Client: The target is a polymerase beta nucleotidyltransferase domain-containing protein from unclassified Candidatus Dependentiae.

Target sequence: MHCSIKMETKMLKNIDEKTKKKIIDLISVILPEAQIYLFGSRARQDFRQSSDIDIALNTGEMIDFGIMLEIKDVLNATNIPQKIDVVDMNLISKEMRAEIEAEGILWKK

Starting minibinder: QEEEEEEEIIEFLIKIIQFLERNAPDDDDEEDDKELIQIFFKLLPIFYRMLLRRRLKKEQKKKKKKKQ

Computed backbone of the complex, before any changes:
């Protein structure tokens, strides 16, 4: 167990703060109007360190597919070791939308 | 009109610079420096597409004016 996890095991820390900040800042460069949610196992506190980082974006309308690809490409250029999955809240299934609404954590308004 | 396009270009470049400042590594790790350079080069094509999209928008407005 490396240094940081010792103090925060019980504090519901779903992701490293530097990693969270980097993701938010990068998405905001490309799509500054987007709301950003963390969802999936990390939002449920049911994750391992290797678990994917599941991100949902909401602009109030469908996000251009090219822009979504650009966001994914930029995030993949980081040194973040986990796989980062990004979805558009305006394109996902009712089941996934319900998951995000029930369990998601708002990272950016 | 040329000033508006220049301001949007400058604004995007400022956002890139702000990202680099906010996410600069605390130490002089060569791998962290390489990461920032990689991110910068991934942002450049996006910037270029933003410029092209604005050009197309401008041409669409010209076509609308001609039609009316």
């Amino acid at each position: 167990m490396h240094c940081s996890i010792k103090m925060e095991t019980k504090m519901l820390k779903n992701i490293d703060e530097k990693t969270k900040k980097k993701i938010i800042d990068l998405i905001s460069v490309i799509l500054p109007e987007a709301q950003i949610y963390l969802f999936g196992s990390r939002a449920r506190q049911d994750f391992r360190q290797s678990s994917d980082i599941d991100i949902a974006l909401n602009t109030g309308e469908m996000i251009d597919f090219g822009i979504m690809l650009e966001i994914k490409d930029v995030l993949n250029a980081t040194n973040i070791p986990q796989k980062i999955d990004v979805v558009d809240m305006n394109l996902i299934s009712k089941e996934m939308r319900a998951e995000i609404e029930a369990e998601g954590i708002l990272w950016k308004k | 009109q040329e000033e508006e396009e220049e301001e949007e270009i400058i604004e995007f470049l400022i956002k890139i610079i702000q990202f680099l400042e906010r996410n600069a590594p605390d130490d002089d790790d060569e791998e962290d420096d390489k990461e920032l350079i990689q991110i910068f080069f991934k942002l450049l094509p996006i910037f270029y597409r933003m410029l092209l999209r604005r050009r197309l928008k401008k041409e669409q407005k010209k076509k609308k004016k001609k039609k009316q």

Consultant: Every structure and binding effect discussed here comes from computation, not from measurement.

Client: What does E35P + I46P do to the binder?

Consultant: It comes out far behind the start in the prediction. In the binder's second helix, Glu35 forms a salt bridge with target Lys22 and hydrogen-bonds to the backbone of target Asn79, while Ile46 rests against target Ile30 and Glu70. The mutant cannot be placed reliably, perhaps because prolines disrupt that helix.

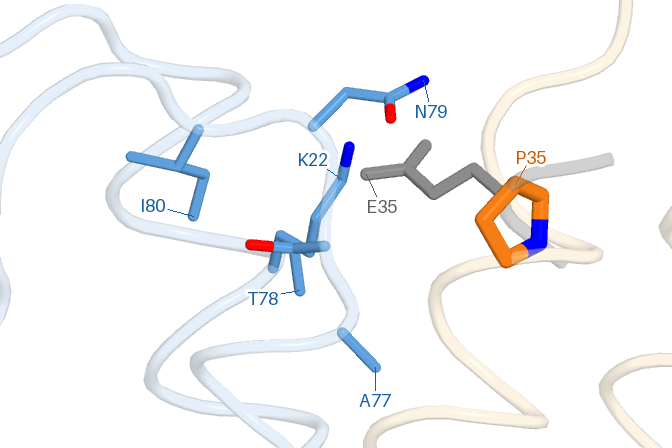
E35P, laid onto the earlier design's pose near target Lys22 and Asn79, with the old side chain gray, the new one orange and target residues blue. The close-ups each come from a single predicted structure, whose polar contacts are dashed; some don't hold up in repeat predictions, and the text doesn't count them.

Client: And K15Y + N23Y + E35R?

Consultant: That underperforms the start in silico, with no dependable binding geometry. It replaces Glu35 and two first-helix residues, including Asn23, which hydrogen-bonds to target Asp25. Arginine may be unwelcome beside target Lys22, but the three effects cannot be separated.

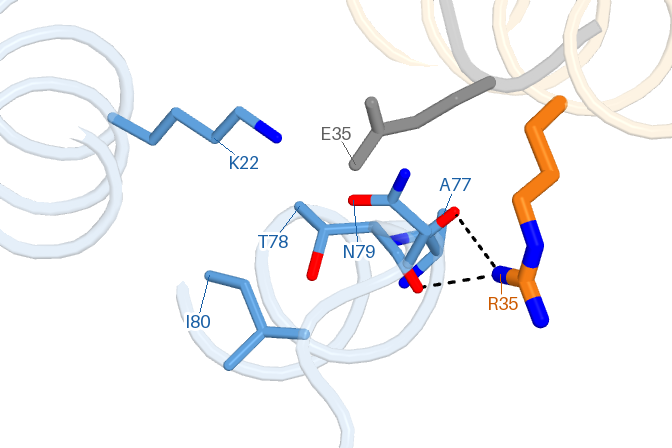
E35R with target Lys22, Thr78 and Asn79.

Client: How does E31S + E35H fare?

Consultant: It falls behind in the prediction, and its placement is uncertain. Both original glutamates contact target Asn79, and histidine lacks the negative charge that pairs with target Lys22.

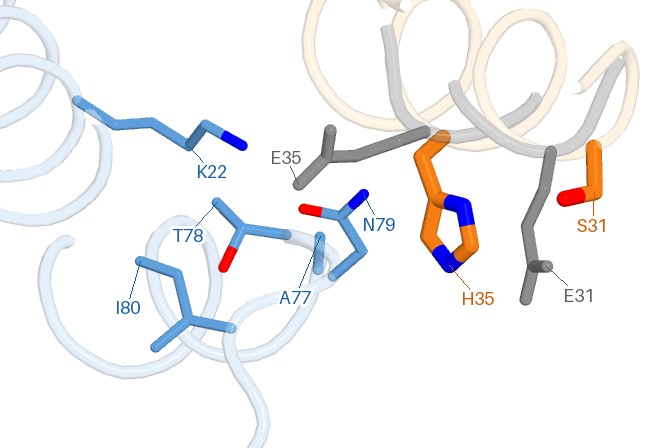
E31S + E35H near target Lys22 and Asn79.

Client: What about E35D + K42E?

Consultant: This pair underperforms in silico, without a trustworthy pose. Aspartate keeps the charge but shortens the reach, while Glu42 replaces a salt bridge to target Asp73 with possible repulsion. Either could matter, and the start remains the best design so far.

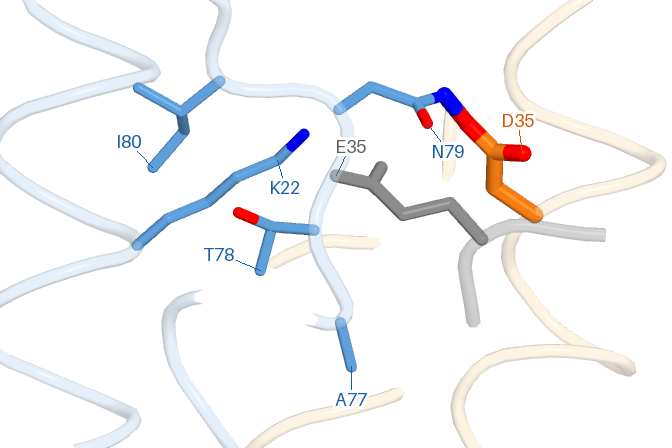
E35D with target Lys22, Thr78 and Asn79.

Client: What happens with E31Q alone?

Consultant: It comes out ahead in the prediction and is carried forward. Gln31 makes the same backbone hydrogen bond to target Asn79 as glutamate, so the contacts do not explain the gain. Removing a charge from this acidic stretch of the binder may help.

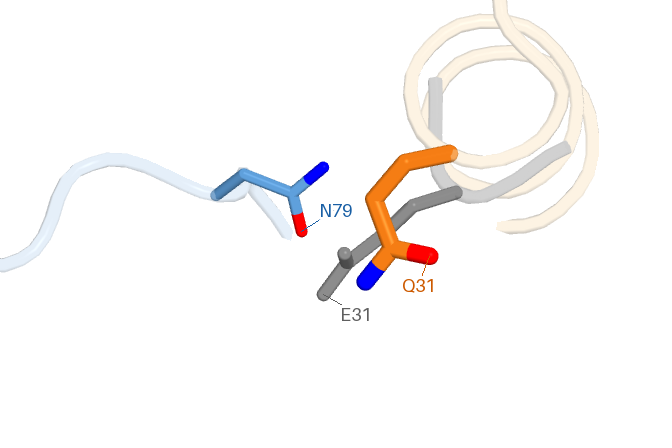
E31Q beside target Asn79.

Client: And adding K15R + F19Y?

Consultant: The mutant outperforms the best design so far by a wide margin in silico, and both first-helix mutations stay. Lys15 only leans on target Pro32, whereas Arg15 also hydrogen-bonds to the backbone of target Ser28 and Val29. Tyr19 keeps phenylalanine's contacts with target Asp25, Leu26 and Val29 and adds Lys22. Arginine's multiple donors plausibly suit backbone carbonyls, though neither mutation can take sole credit.

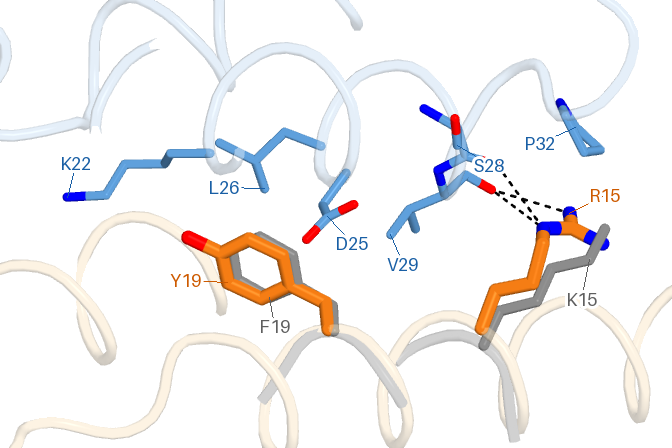
K15R + F19Y among target Lys22, Asp25, Leu26, Ser28, Val29 and Pro32.

Client: What does E35T do?

Consultant: It lands far behind in the prediction. Threonine still touches target Thr78 and hydrogen-bonds to Asn79, but loses the salt bridge to target Lys22 and the bond to the Asn79 backbone. As a lone mutation, it suggests that glutamate's reach and charge matter here.

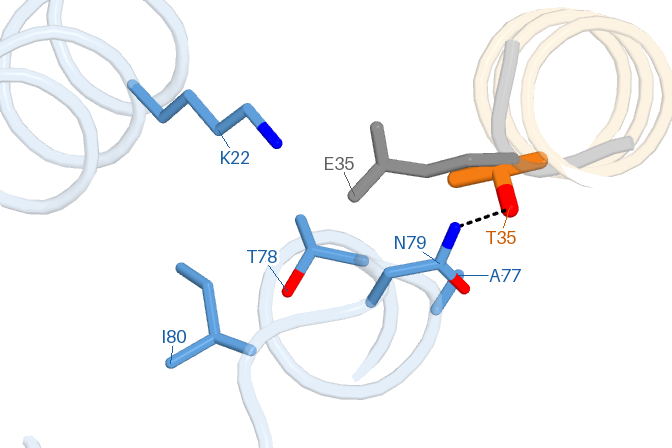
E35T with target Lys22, Thr78 and Asn79.

Client: How about R22S + E35R?

Consultant: That underperforms heavily in silico. The binder's Arg22 forms a salt bridge with target Asp25, which the short serine only grazes. Arg35 retains contact with target Asn79 alone, so both mutated positions give up a charge pair.

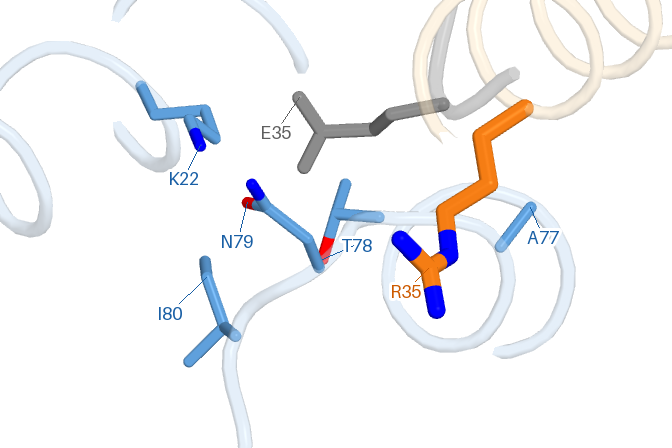
E35R near target Lys22 and Asn79.

Client: And Q31F + E35D?

Consultant: The prediction puts it far behind. Asp35 preserves the salt bridge to target Lys22 and the bond to the Asn79 backbone, but Phe31 loses glutamine's hydrogen bond to that target asparagine. The bulky ring may fit poorly, or the shorter acid may shift the binder; the pair leaves this open.

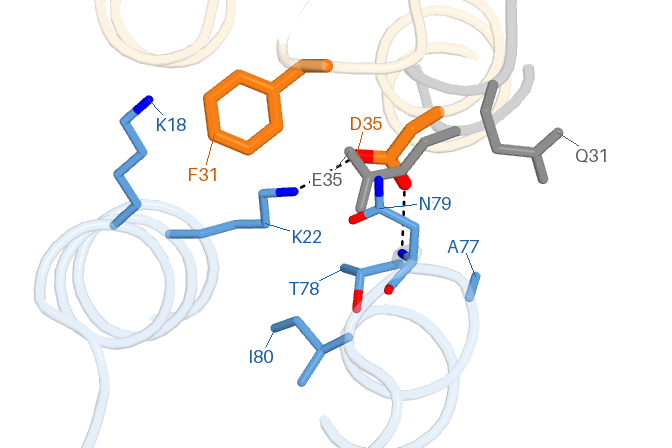
Q31F + E35D near target Lys18, Lys22 and Asn79.

Client: What about Q31A?

Consultant: It comes out level in the prediction, so Gln31 stays. Alanine keeps the backbone hydrogen bond to target Asn79, suggesting that glutamine's side chain contributes little.

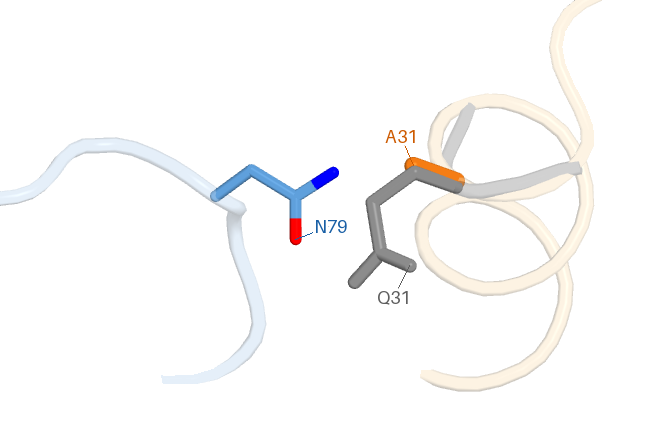
Q31A beside target Asn79.

Client: How does Y19E + Q38V do?

Consultant: It underperforms by a large margin in silico and has no reliable placement. Gln38, in the second helix, only brushes target Ala77, but Tyr19 covers target Leu26 and Val29. Replacing that ring with an acid beside target Asp25 is the likelier cause, though it is not isolated.

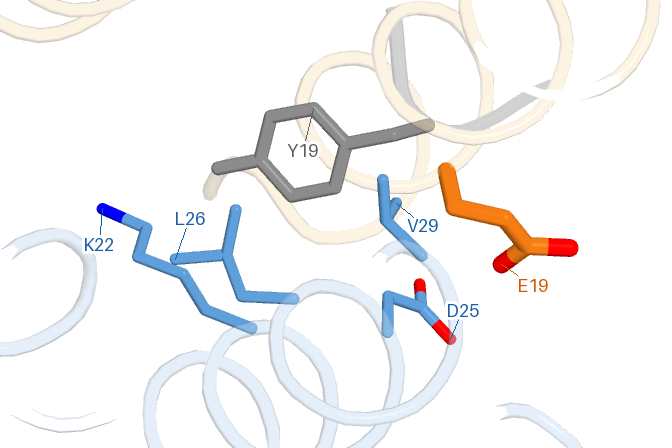
Y19E, laid onto the earlier design's pose, with target Lys22, Asp25, Leu26 and Val29.

Client: And E35Y + I46R?

Consultant: This mutant finishes far behind in the prediction. Tyr35 lies against target Thr78 and Asn79 without glutamate's salt bridge or hydrogen bond. Arg46 pairs with target Glu70 but gives up isoleucine's contact with target Ile30. The new charge pair apparently cannot offset the losses.

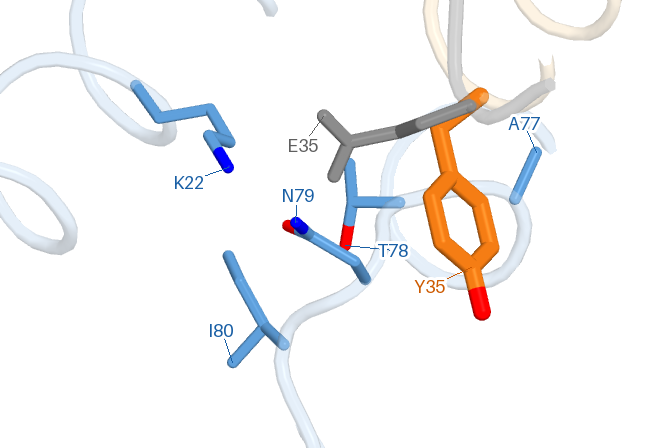
E35Y near target Lys22, Thr78 and Asn79.

Client: What does R22K change?

Consultant: Performance in silico is about the same, and arginine stays. Lysine keeps the backbone hydrogen bond to target Lys21 but loses the salt bridge to target Asp25, so that bridge seems dispensable.

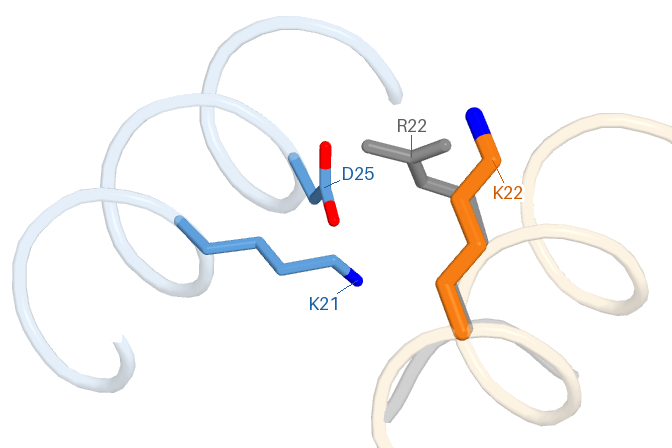
R22K with target Lys21 and Asp25.

Client: What about N23H + Q38R?

Consultant: It outperforms the best design so far in silico, and both mutations are kept. His23 retains asparagine's hydrogen bond to target Asp25 and adds contact with target Lys21 and Lys22. The longer Arg38 hydrogen-bonds to target Asn79 and the backbone of Ala77, which glutamine hardly reaches. Either or both could supply the gain.

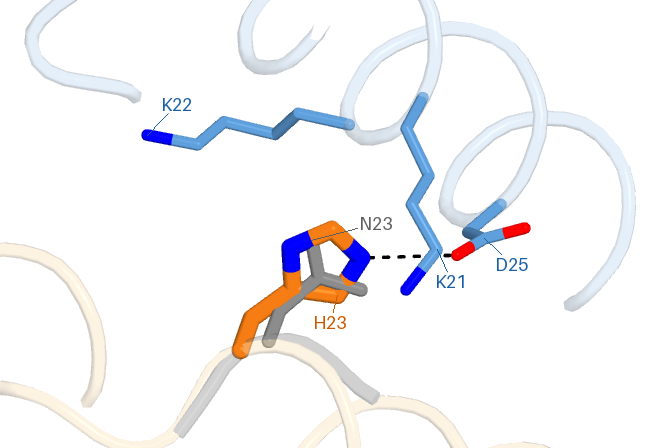
N23H with target Lys21, Lys22 and Asp25.

Client: And P45K + I46A + R49Q?

Consultant: The trio comes out ahead in the prediction and is carried forward. Lys45 only skims target Asp73, Ala46 keeps isoleucine's contacts with target Ile30 and Glu70, and Gln49 touches Glu70 without arginine's salt bridge. Elsewhere, the binder's Phe12 gains target Ile30, and its Ile39 gains target Ala77 and Thr78. Removing a helix proline or trimming bulk may let the binder settle better.

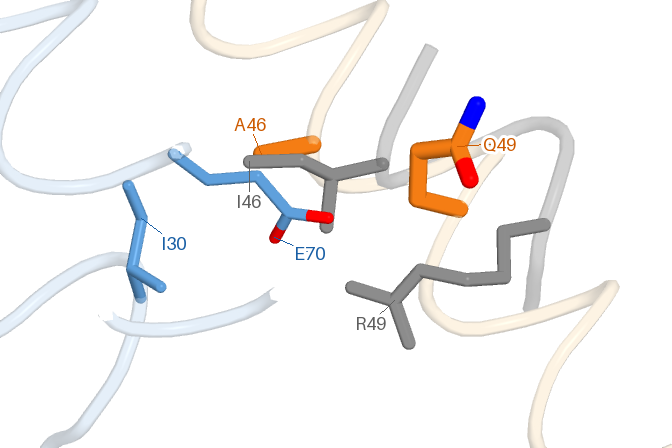
I46A + R49Q with target Ile30 and Glu70.

Client: How does K42A fare?

Consultant: It ties in the prediction, so Lys42 remains. Alanine still touches target Val74 but loses target Ala77 and the salt bridge to Asp73. That bridge also appears in several weaker mutants, so it seems a poor guide to predicted binding.

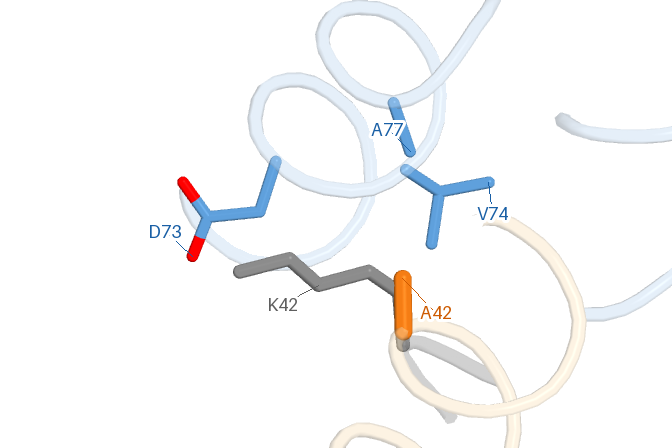
K42A with target Asp73, Val74 and Ala77.

Client: What about H23Q?

Consultant: It underperforms in silico. Glutamine makes no lasting target contact, giving up histidine's hydrogen bond to target Asp25 and its fit against Lys21 and Lys22. Since asparagine also makes that bond, side-chain geometry probably matters beyond polarity.

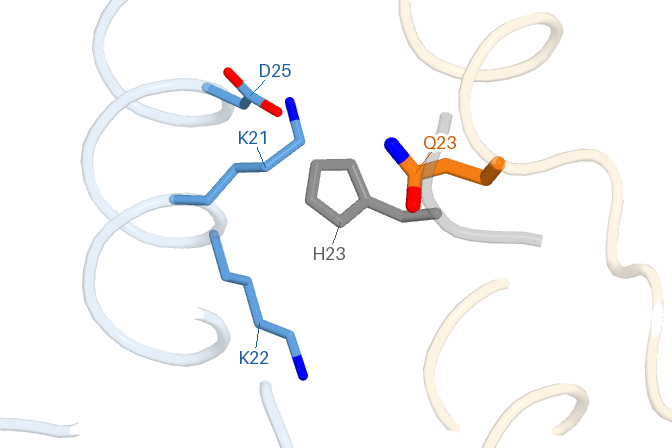
H23Q near target Lys21, Lys22 and Asp25.

Client: And L43M + K62A?

Consultant: The prediction places it far behind. In the second helix, Leu43 nestles among target Leu26, Val29, Ile30 and Val74, while methionine reaches only the first two. Position 62 stays off the interface, which points to the loss of leucine's branched shape.

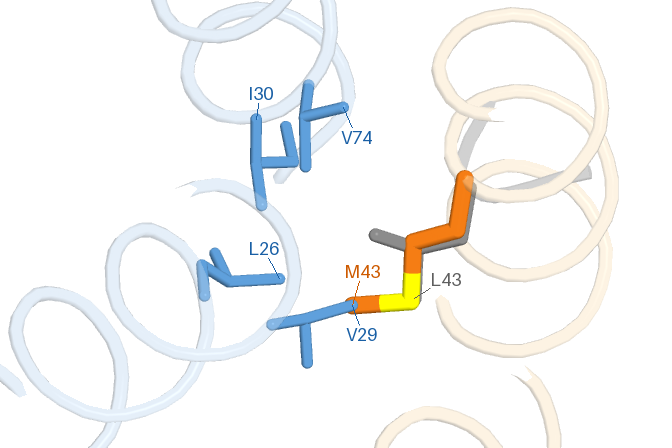
L43M among target Leu26, Val29, Ile30 and Val74.

Client: What about L43M + M50Q + K64G?

Consultant: It comes out behind in the prediction, and nothing is carried forward. Met43 now contacts only target Val29. Gln50 just grazes target Ile67 and Glu70, and position 64 has no steady contact. Both Met43 mutants also separate the binder's Phe12 from target Ile30, reinforcing the case for leucine, although neither isolates it.

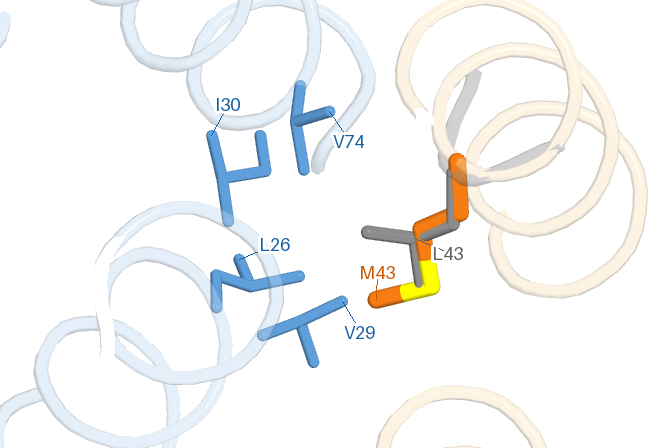
L43M with target Leu26, Val29, Ile30 and Val74.

Client: Which design is best overall?

Consultant: The one carrying K15R + F19Y + N23H + E31Q + Q38R + P45K + I46A + R49Q. It far outperforms the start in silico, with a confidently predicted interface.

Final sequence: QEEEEEEEIIEFLIRIIQYLERHAPDDDDEQDDKELIRIFFKLLKAFYQMLLRRRLKKEQKKKKKKKQ

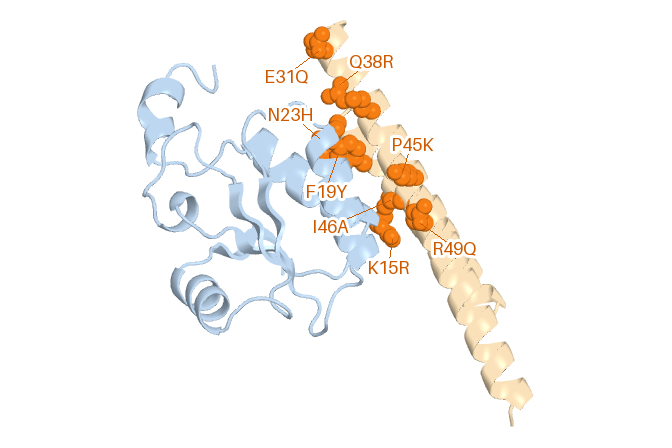
The whole final complex, target pale blue and binder pale orange, with side chains that differ from the start as orange spheres.

Client: So what does this target want from a binder?

Consultant: The predictions favor hydrophobic cover for target Leu26, Val29, Ile30 and Val74, supplied by the binder's Phe12, Tyr19, Ile39 and especially the branched Leu43. Around that patch, they favor Glu35 linking target Lys22 to the Asn79 backbone, and His23 meeting target Asp25. Arginines at binder positions 15 and 38 reach the target's backbone, though each arrives with a partner mutation.

Alanine is tolerated at binder positions 31, 42 and 46, and the salt bridges from 22 and 42 look optional. The predictions argue against replacing Glu35 and against glutamine at 23. Less certainly, because these mutations come in combinations, they disfavor methionine at 43, an acid at 19, a bulky ring at 31 and prolines in the second helix.